Q: The target is a hemerythrin-like domain-containing protein from Streptosporangiales, with this sequence: MTDGQRLVAWGDELVKLHDGFRRDLAALRESRLEAADLRTHCLAFCDALHLHHEGEDGALFPHLGTEHPELAAALARLRAEHQVVARLMNEIRTCLAAGDGVRAELDRLATELEAHLDYEEEQLVPILNRMRTLPEGV

The starting nanobody is: QVQLVESGGALVQPGGSLRLSCAASGFFLSYGESRWYRQAPGKEREWVAGMNQLFFRTSYEDSVKGRFTISRDDARNTVYLQMNSLKPEDTAVYYCNVKIRRDYWGQGTQVTVSS

Modelled complex:
């Protein structure tokens, strides 16, 4: 457990992934893409964010709740925020299917997502950075 | 538009090395699970290596463990397969795959290991 094994700063890795979402959402909101290209990028973004939250809800958060009971309230809030984000993403998908613009929906998603990511990082990154291993599936 | 473009396939002698690249556009590779598959003539496509979405943890098919390494360069949005100690049975078309909720595939790059 000593010199032959290097700790990974898992919280820092989570921040890197989150920064990708921050950058992509900002780019979508400022985009001058044609409608078909915008649709493609928005759907890929929503799919990726959904996958990320599924991994957290299904594996990471249950593990953290077991190992760190003091996080119970934070994890419950994070799961509830995932549901809010999912509803906003469904609104975006509906607008795109109807051929409608999505600026207002992207702006609402950005407001909610940025607050959510900030809170998640404040609560989880210090703990993740001290963990030696993560559960299988994450 | 989403696009995956493989490169780096070549003819090499047994024992040789190659590095395959898969450049992605239209999303970050960290959005999904990155995978390499291969298909030899007359065989079904088989999984070779993967890197998961959340924390980039890697996994390998048993016959390539210790010889192949999957890695990613975020600045170039490119996933790699470093293939060492190549054997004739590694001869195949190699495909890049990224799975978010659906699969995205590249066109493939030919690797031939022959004396």
């Amino acid at each position: 457990m000593t010199d032959g094994q290097r700790l990974v700063a898992w919280g820092d890795e989570l921040v890197k992934l989150h920064d990708g979402f921050r950058r992509d959402l900002a780019a979508l909101r400022e985009s001058r893409l044609e409608a078909a290209d915008l649709r493609t990028h928005c759907l890929a973004f929503c799919d990726a964010l959904h996958l990320h939250h599924e991994g957290e809800d299904g594996a990471l958060f249950p593990h953290l709740g077991t190992e760190h009971p003091e996080l119970a309230a934070a994890l419950a809030r994070l799961r509830a925020e995932h549901q809010v984000v999912a509803r906003l993403m469904n609104e975006i998908r509906t607008c795109l299917a109807a051929g409608d613009g999505v600026r207002a929906e992207l702006d609402r998603l950005a407001t909610e997502l940025e607050a959510h990511l900030d809170y998640e990082e404040e609560q989880l990154v210090p703990i993740l950075n001290r963990m030696r291993t993560l559960p299988e599936g994450v | 538009q989403v696009q995956l473009v493989e490169s780096g396939g070549a003819l090499v002698q047994p024992g040789g090395s190659l590095r395959l690249s898969c450049a992605a556009s239209g999303f970050f590779l960290s959005y999904g699970e990155s995978r390499w598959y291969r298909q030899a003539p007359g065989k079904e496509r088989e999984w070779v290596a993967g890197m998961n979405q959340l924390f980039f943890r890697t996994s390998y098919e048993d016959s390539v463990k210790g010889r192949f390494t999957i890695s990613r360069d975020d600045a170039r949005n490119t996933v790699y397969l470093q293939m060492n100690s190549l054997k004739p049975e590694d001869t195949a078309v190699y495909y890049c795959n990224v799975k978010i909720r659906r699969d995205y595939w590249g066109q493939g790059t030919q690797v031939t290991v022959s004396s």

A: Every structure and outcome here is a model's prediction, and none has been checked by experiment.

Q: With each chain numbered sequentially, the first round makes Phe55→Lys in the binder's CDR2. The phenylalanine rests against target Trp10, Leu60, Leu134 and Val138. What happens?

A: The edit is predicted to be strongly deleterious, and the complex can no longer be modelled with confidence. Those target residues form a hydrophobic patch, which probably suits an aromatic ring far better than a charged amine.

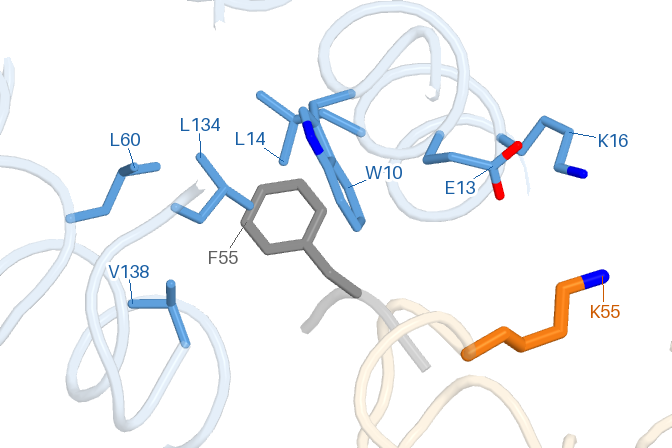
Phe55→Lys overlaid on the earlier pose, with the old side chain gray, the new one orange and target residues, including Trp10, Leu60, Leu134 and Val138, blue. Each close-up shows one of several predicted models, with close polar atoms joined by dashes; the text follows the consensus of the predictions, so the two can differ.

Q: In CDR3, Arg101 touches target His50 and forms a salt bridge with Asp47, while lying near the positive Arg93. What about Arg101→Met?

A: This is predicted to be deleterious. No reliable binding pose emerges. Methionine cannot form the salt bridge, but that alone does not establish the cause.

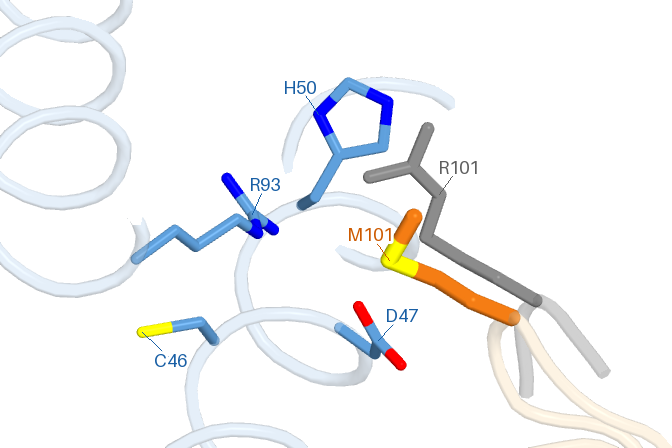
Arg101→Met overlaid on the earlier pose, near target Asp47, His50 and Arg93.

Q: Suppose Arg101→Gly is paired with Phe28→Thr, replacing a CDR1 ring that lies against target Gly20 and Asp24.

A: Together they are predicted to be neutral. Thr28 only grazes target Asp24, and Gly101 makes no lasting contact. Neither original side chain seems essential, though one edit could be offsetting the other.

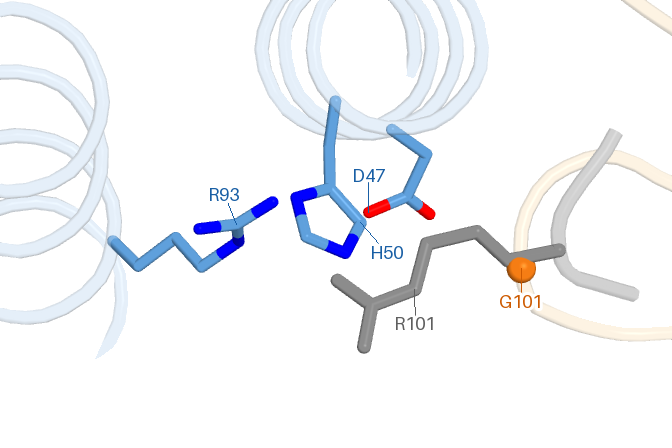
Arg101→Gly, with target Asp47, His50 and Arg93.

Q: Arg57 in CDR2 leans on target Trp10 and hydrogen-bonds to the backbone of Leu134 and Pro135. How does Arg57→Val fare?

A: A strongly deleterious effect is predicted, leaving the binder's placement uncertain. Valine probably lacks both the reach to cover the tryptophan and the side-chain donors to hold the target's C-terminal loop.

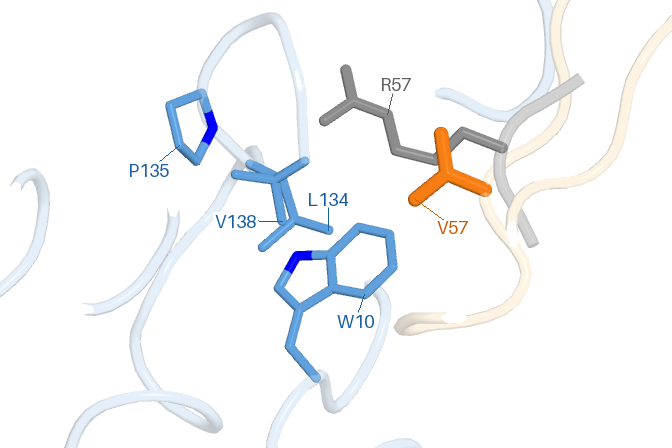
Arg57→Val, with target Trp10, Leu134, Pro135 and Val138.

Q: And Leu54→Val, where the CDR2 leucine contacts target Leu60 and Val138?

A: It is predicted to be deleterious, again without a dependable pose. Valine is still hydrophobic, so the likely problem is shape: a shorter side chain, branched near the backbone, may not fill the space.

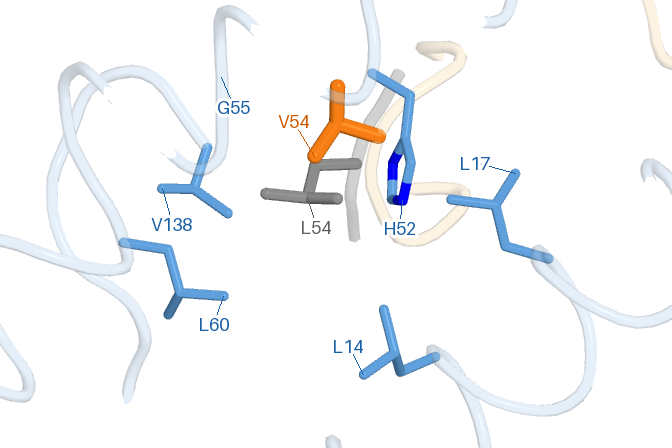
Leu54→Val, with target Leu14, His52, Leu60 and Val138.

Q: The starting design is still the current lead, with Phe28 against target Gly20 and Asp24. What does Phe28→Lys do?

A: The edit is predicted to be beneficial, and this design becomes the current lead. Lys28 forms a salt bridge with target Asp24, and binder Gln53 gains a hydrogen bond to the backbone of target Ala48. Pairing with the acid apparently outweighs the nearby positive charge of target Arg23.

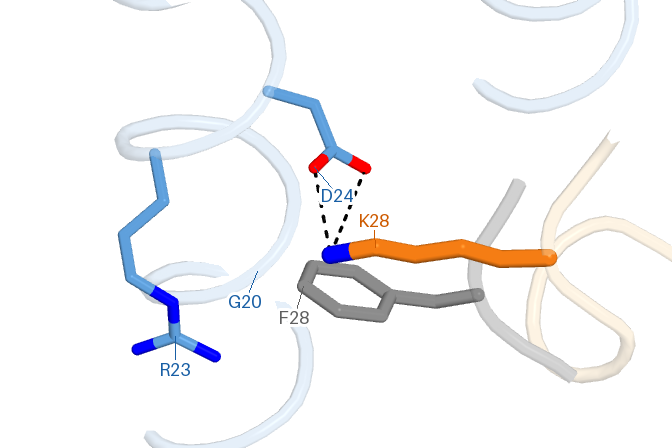
Phe28→Lys, with target Gly20, Arg23 and Asp24.

Q: Next come Asn52→Ser and Leu54→Met in CDR2. The asparagine hydrogen-bonds to the backbone of target Val138, and the leucine touches Leu60 and Val138.

A: The pair is predicted to be beneficial, so both join Lys28 in the current lead. Ser52 keeps the hydrogen bond and also nestles against Val138. Met54 lies along target Leu14, His52, Gly55, Glu56 and Val138. A long, flexible chain may fit better between these helices, but the gain cannot be assigned to either edit alone.

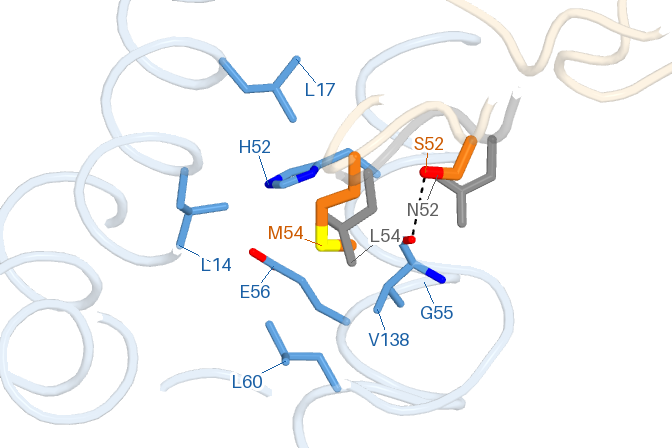
Leu54→Met and Asn52→Ser, with target Leu14, His52, Gly55, Glu56 and Val138.

Q: What about Tyr31→Thr with Phe55→Leu? Tyr31 in CDR1 hydrogen-bonds to target Asp24 and covers Ala44, Phe45 and Ala48. Phe55 now meets target Trp10, Glu13, Leu14, Leu134 and Val138.

A: This combination is predicted to be strongly deleterious. The binder finds no convincing position on the target. Both edits trade a broad ring for something smaller, probably weakening two packing sites at once, though their separate costs are unknown.

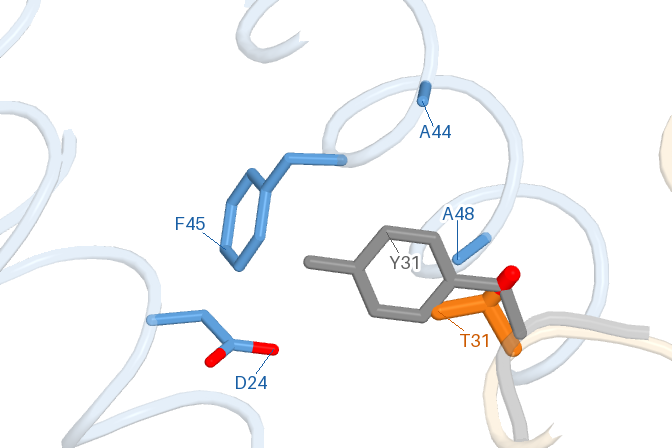
Tyr31→Thr overlaid on the earlier pose, near target Asp24, Ala44, Phe45 and Ala48.

Q: Phe56 in CDR2 only brushes target Leu17. What follows from Phe56→Arg?

A: It is predicted to be beneficial, and Arg56 enters the current lead. The arginine makes just a glancing contact with target Glu13. A positive charge near that acid may help, but so little contact does not really explain the gain.

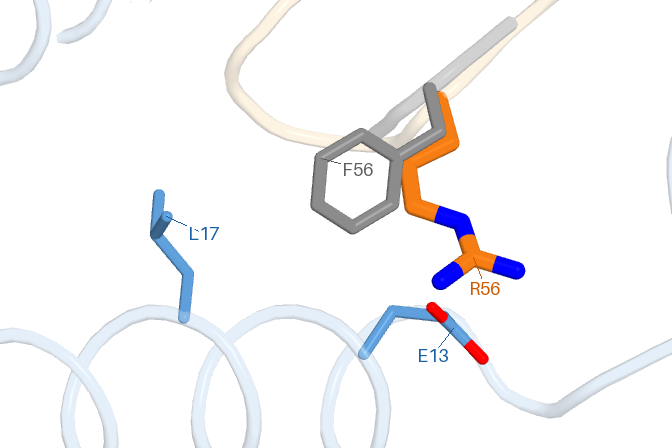
Phe56→Arg, with target Glu13 and Leu17.

Q: In this lead, Arg101 still forms a salt bridge with target Asp47, close to Arg93. How about Arg101→Gln?

A: The prediction is neutral, and the lead stands. Gln101 stays against Asp47 without the salt bridge. Elsewhere, binder Arg56 forms one with target Glu13, while approaching the positive Lys16. At position 101, losing an attraction may be balanced by losing a repulsion.

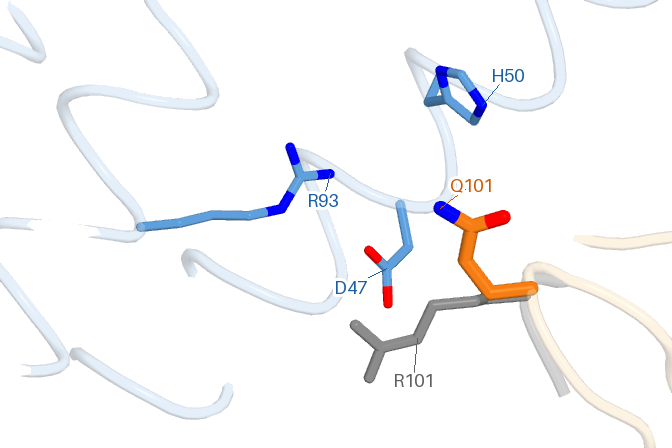
Arg101→Gln, with target Asp47, His50 and Arg93.

Q: And Arg101→Val, putting a small hydrophobic residue in place of that partner for target Asp47?

A: That too is predicted to be neutral, so arginine stays. Val101 still touches Asp47. With glutamine and valine both tolerated, the charge looks dispensable. Methionine's poor result, in an earlier design, remains unexplained.

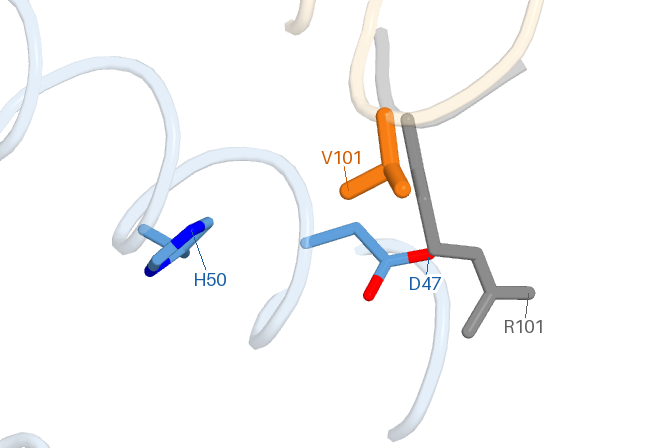
Arg101→Val, with target Asp47 and His50.

Q: Another round combines Ser30→Leu and Arg57→Gly. Ser30 in CDR1 skims target Leu17, while Arg57 lies against target Trp10 and Leu134 and hydrogen-bonds to the Pro135 backbone.

A: The two are predicted to be strongly deleterious. Leu30 still only skims Leu17, and Gly57 retains just a faint contact with target Val138. Binder Tyr31 gains contact with target Phe21, and binder Arg101 a hydrogen bond to target His50, without rescuing the design. Given the earlier valine result, losing Arg57 is the likelier cause, although Leu30 is not tried alone.

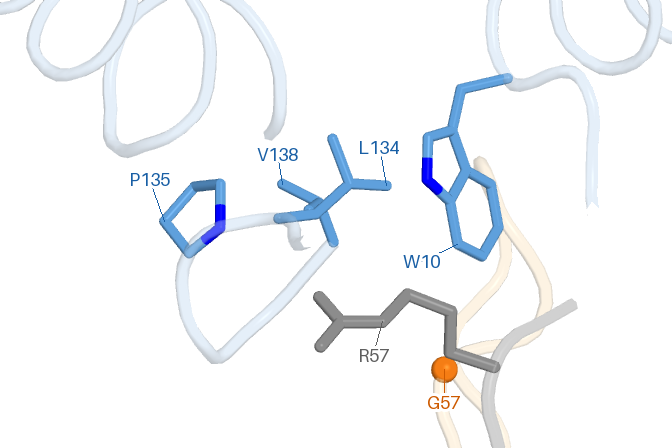
Arg57→Gly, with target Trp10, Leu134, Pro135 and Val138.

Q: Gly26 in CDR1 has no stable contact, and Lys99 in CDR3 hardly reaches target Leu51. What do Gly26→Ser and Lys99→Tyr do together?

A: They are predicted to be beneficial, and both pass into the current lead. Ser26 lightly touches target Thr40 and His41, Tyr99 settles against Leu51, and binder Arg101 gains a salt bridge with target Glu54. An aromatic ring on an exposed leucine is a plausible source of the gain, but neither edit is isolated.

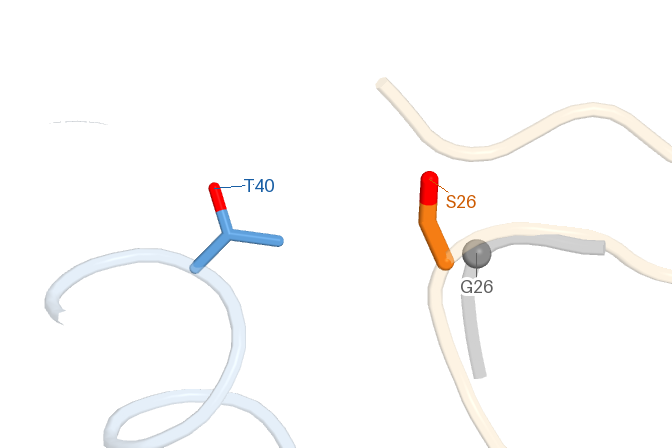
Gly26→Ser, with target Thr40.

Q: Glu33 in CDR1 makes only marginal contact with target Leu51. Does Glu33→Asp matter?

A: It is predicted to be neutral and is not kept. Asp33 is just as marginal against Leu51, so shortening the acid probably changes little at the interface.

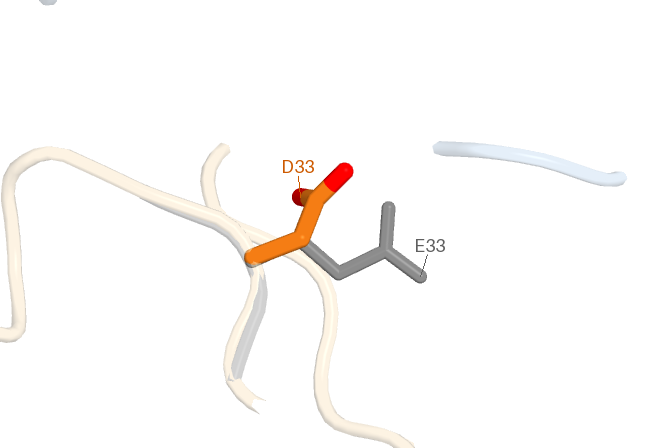
Glu33→Asp, with no target residue close enough to be drawn.

Q: What if Ser52→Asn and Met54→Leu restore the original residues? Ser52 touches target Val138 and hydrogen-bonds to its backbone, and Met54 spans target Leu14, His52, Gly55, Glu56 and Val138.

A: The reversal is predicted to be deleterious, and the lead keeps serine and methionine. Asn52 preserves the hydrogen bond but not the packing, and Leu54 rests only on target Leu60. Binder Arg57 also loses its contacts with target Leu134 and Pro135. This suggests that the serine and methionine pair helps seat the surrounding CDR2 loop.

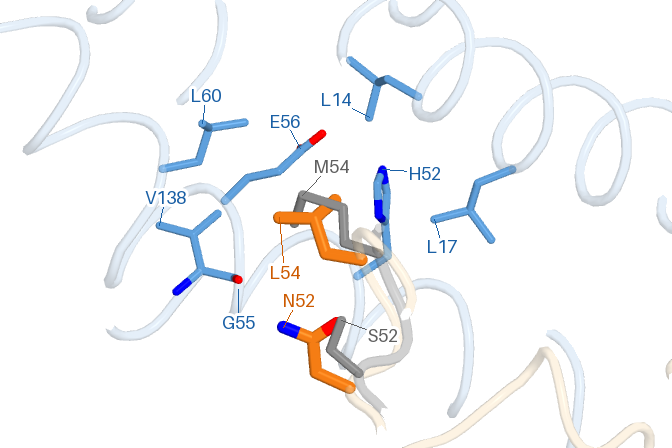
Met54→Leu and Ser52→Asn, with target Leu14, His52, Gly55, Glu56, Leu60 and Val138.

Q: Ser26 sits at the fringe of target Thr40 and His41. What about Ser26→Leu?

A: A neutral effect is predicted, so serine remains. Leu26 touches the same residues just as lightly, suggesting that this edge position offers little for a larger hydrophobic group to grip.

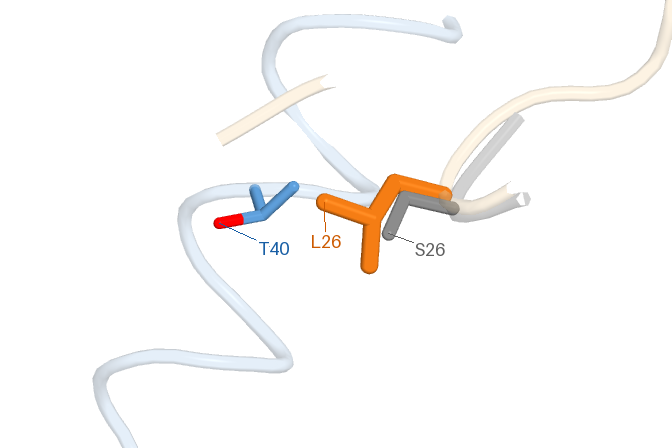
Ser26→Leu, with target Thr40.

Q: Which design comes out best overall?

A: The one carrying Gly26→Ser, Phe28→Lys, Asn52→Ser, Leu54→Met, Phe56→Arg and Lys99→Tyr. It is predicted to be far better than the start, with a confidently modelled interface.

Its sequence is: QVQLVESGGALVQPGGSLRLSCAASSFKLSYGESRWYRQAPGKEREWVAGMSQMFRRTSYEDSVKGRFTISRDDARNTVYLQMNSLKPEDTAVYYCNVYIRRDYWGQGTQVTVSS

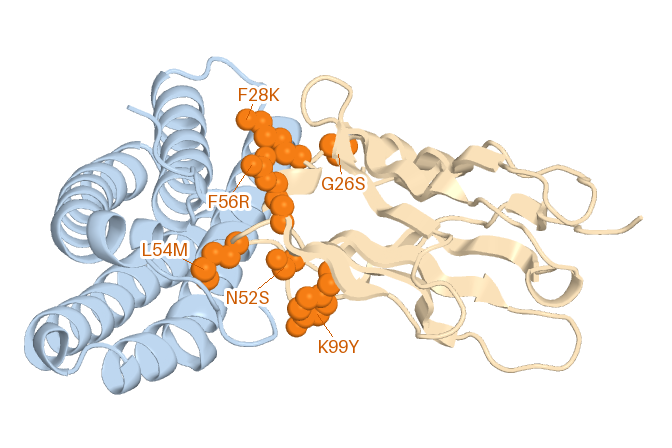
The whole final complex, with the target pale blue, the binder pale orange and side chains that differ from the start as orange spheres.

Q: What does this target want from a binder?

A: The predictions favor an interface centered on CDR2. Binder Phe55 supplies an aromatic ring for the hydrophobic patch around target Trp10, Leu60 and Leu134, and Arg57 supplies a long side chain that covers Trp10 and hydrogen-bonds to the C-terminal loop. Beside them, a small polar Ser52 and a flexible Met54 are favored as a pair, while Gln53 hydrogen-bonds to the backbone of target Ala48 and His52.

In CDR1, the predictions favor positive Lys28 opposite target Asp24, with Tyr31 hydrogen-bonding to the same acid and covering the neighboring helix. They also prefer arginine to phenylalanine at binder position 56, and favor Tyr99 over target Leu51, at least together with Ser26. Binder positions 26, 33 and 101 tolerate some change, although methionine at 101 fares poorly.

The edits to avoid, on these predictions, are those that put a charge into the hydrophobic patch, shorten binder position 54 to valine, strip away Arg57, or shrink Tyr31 and Phe55 together.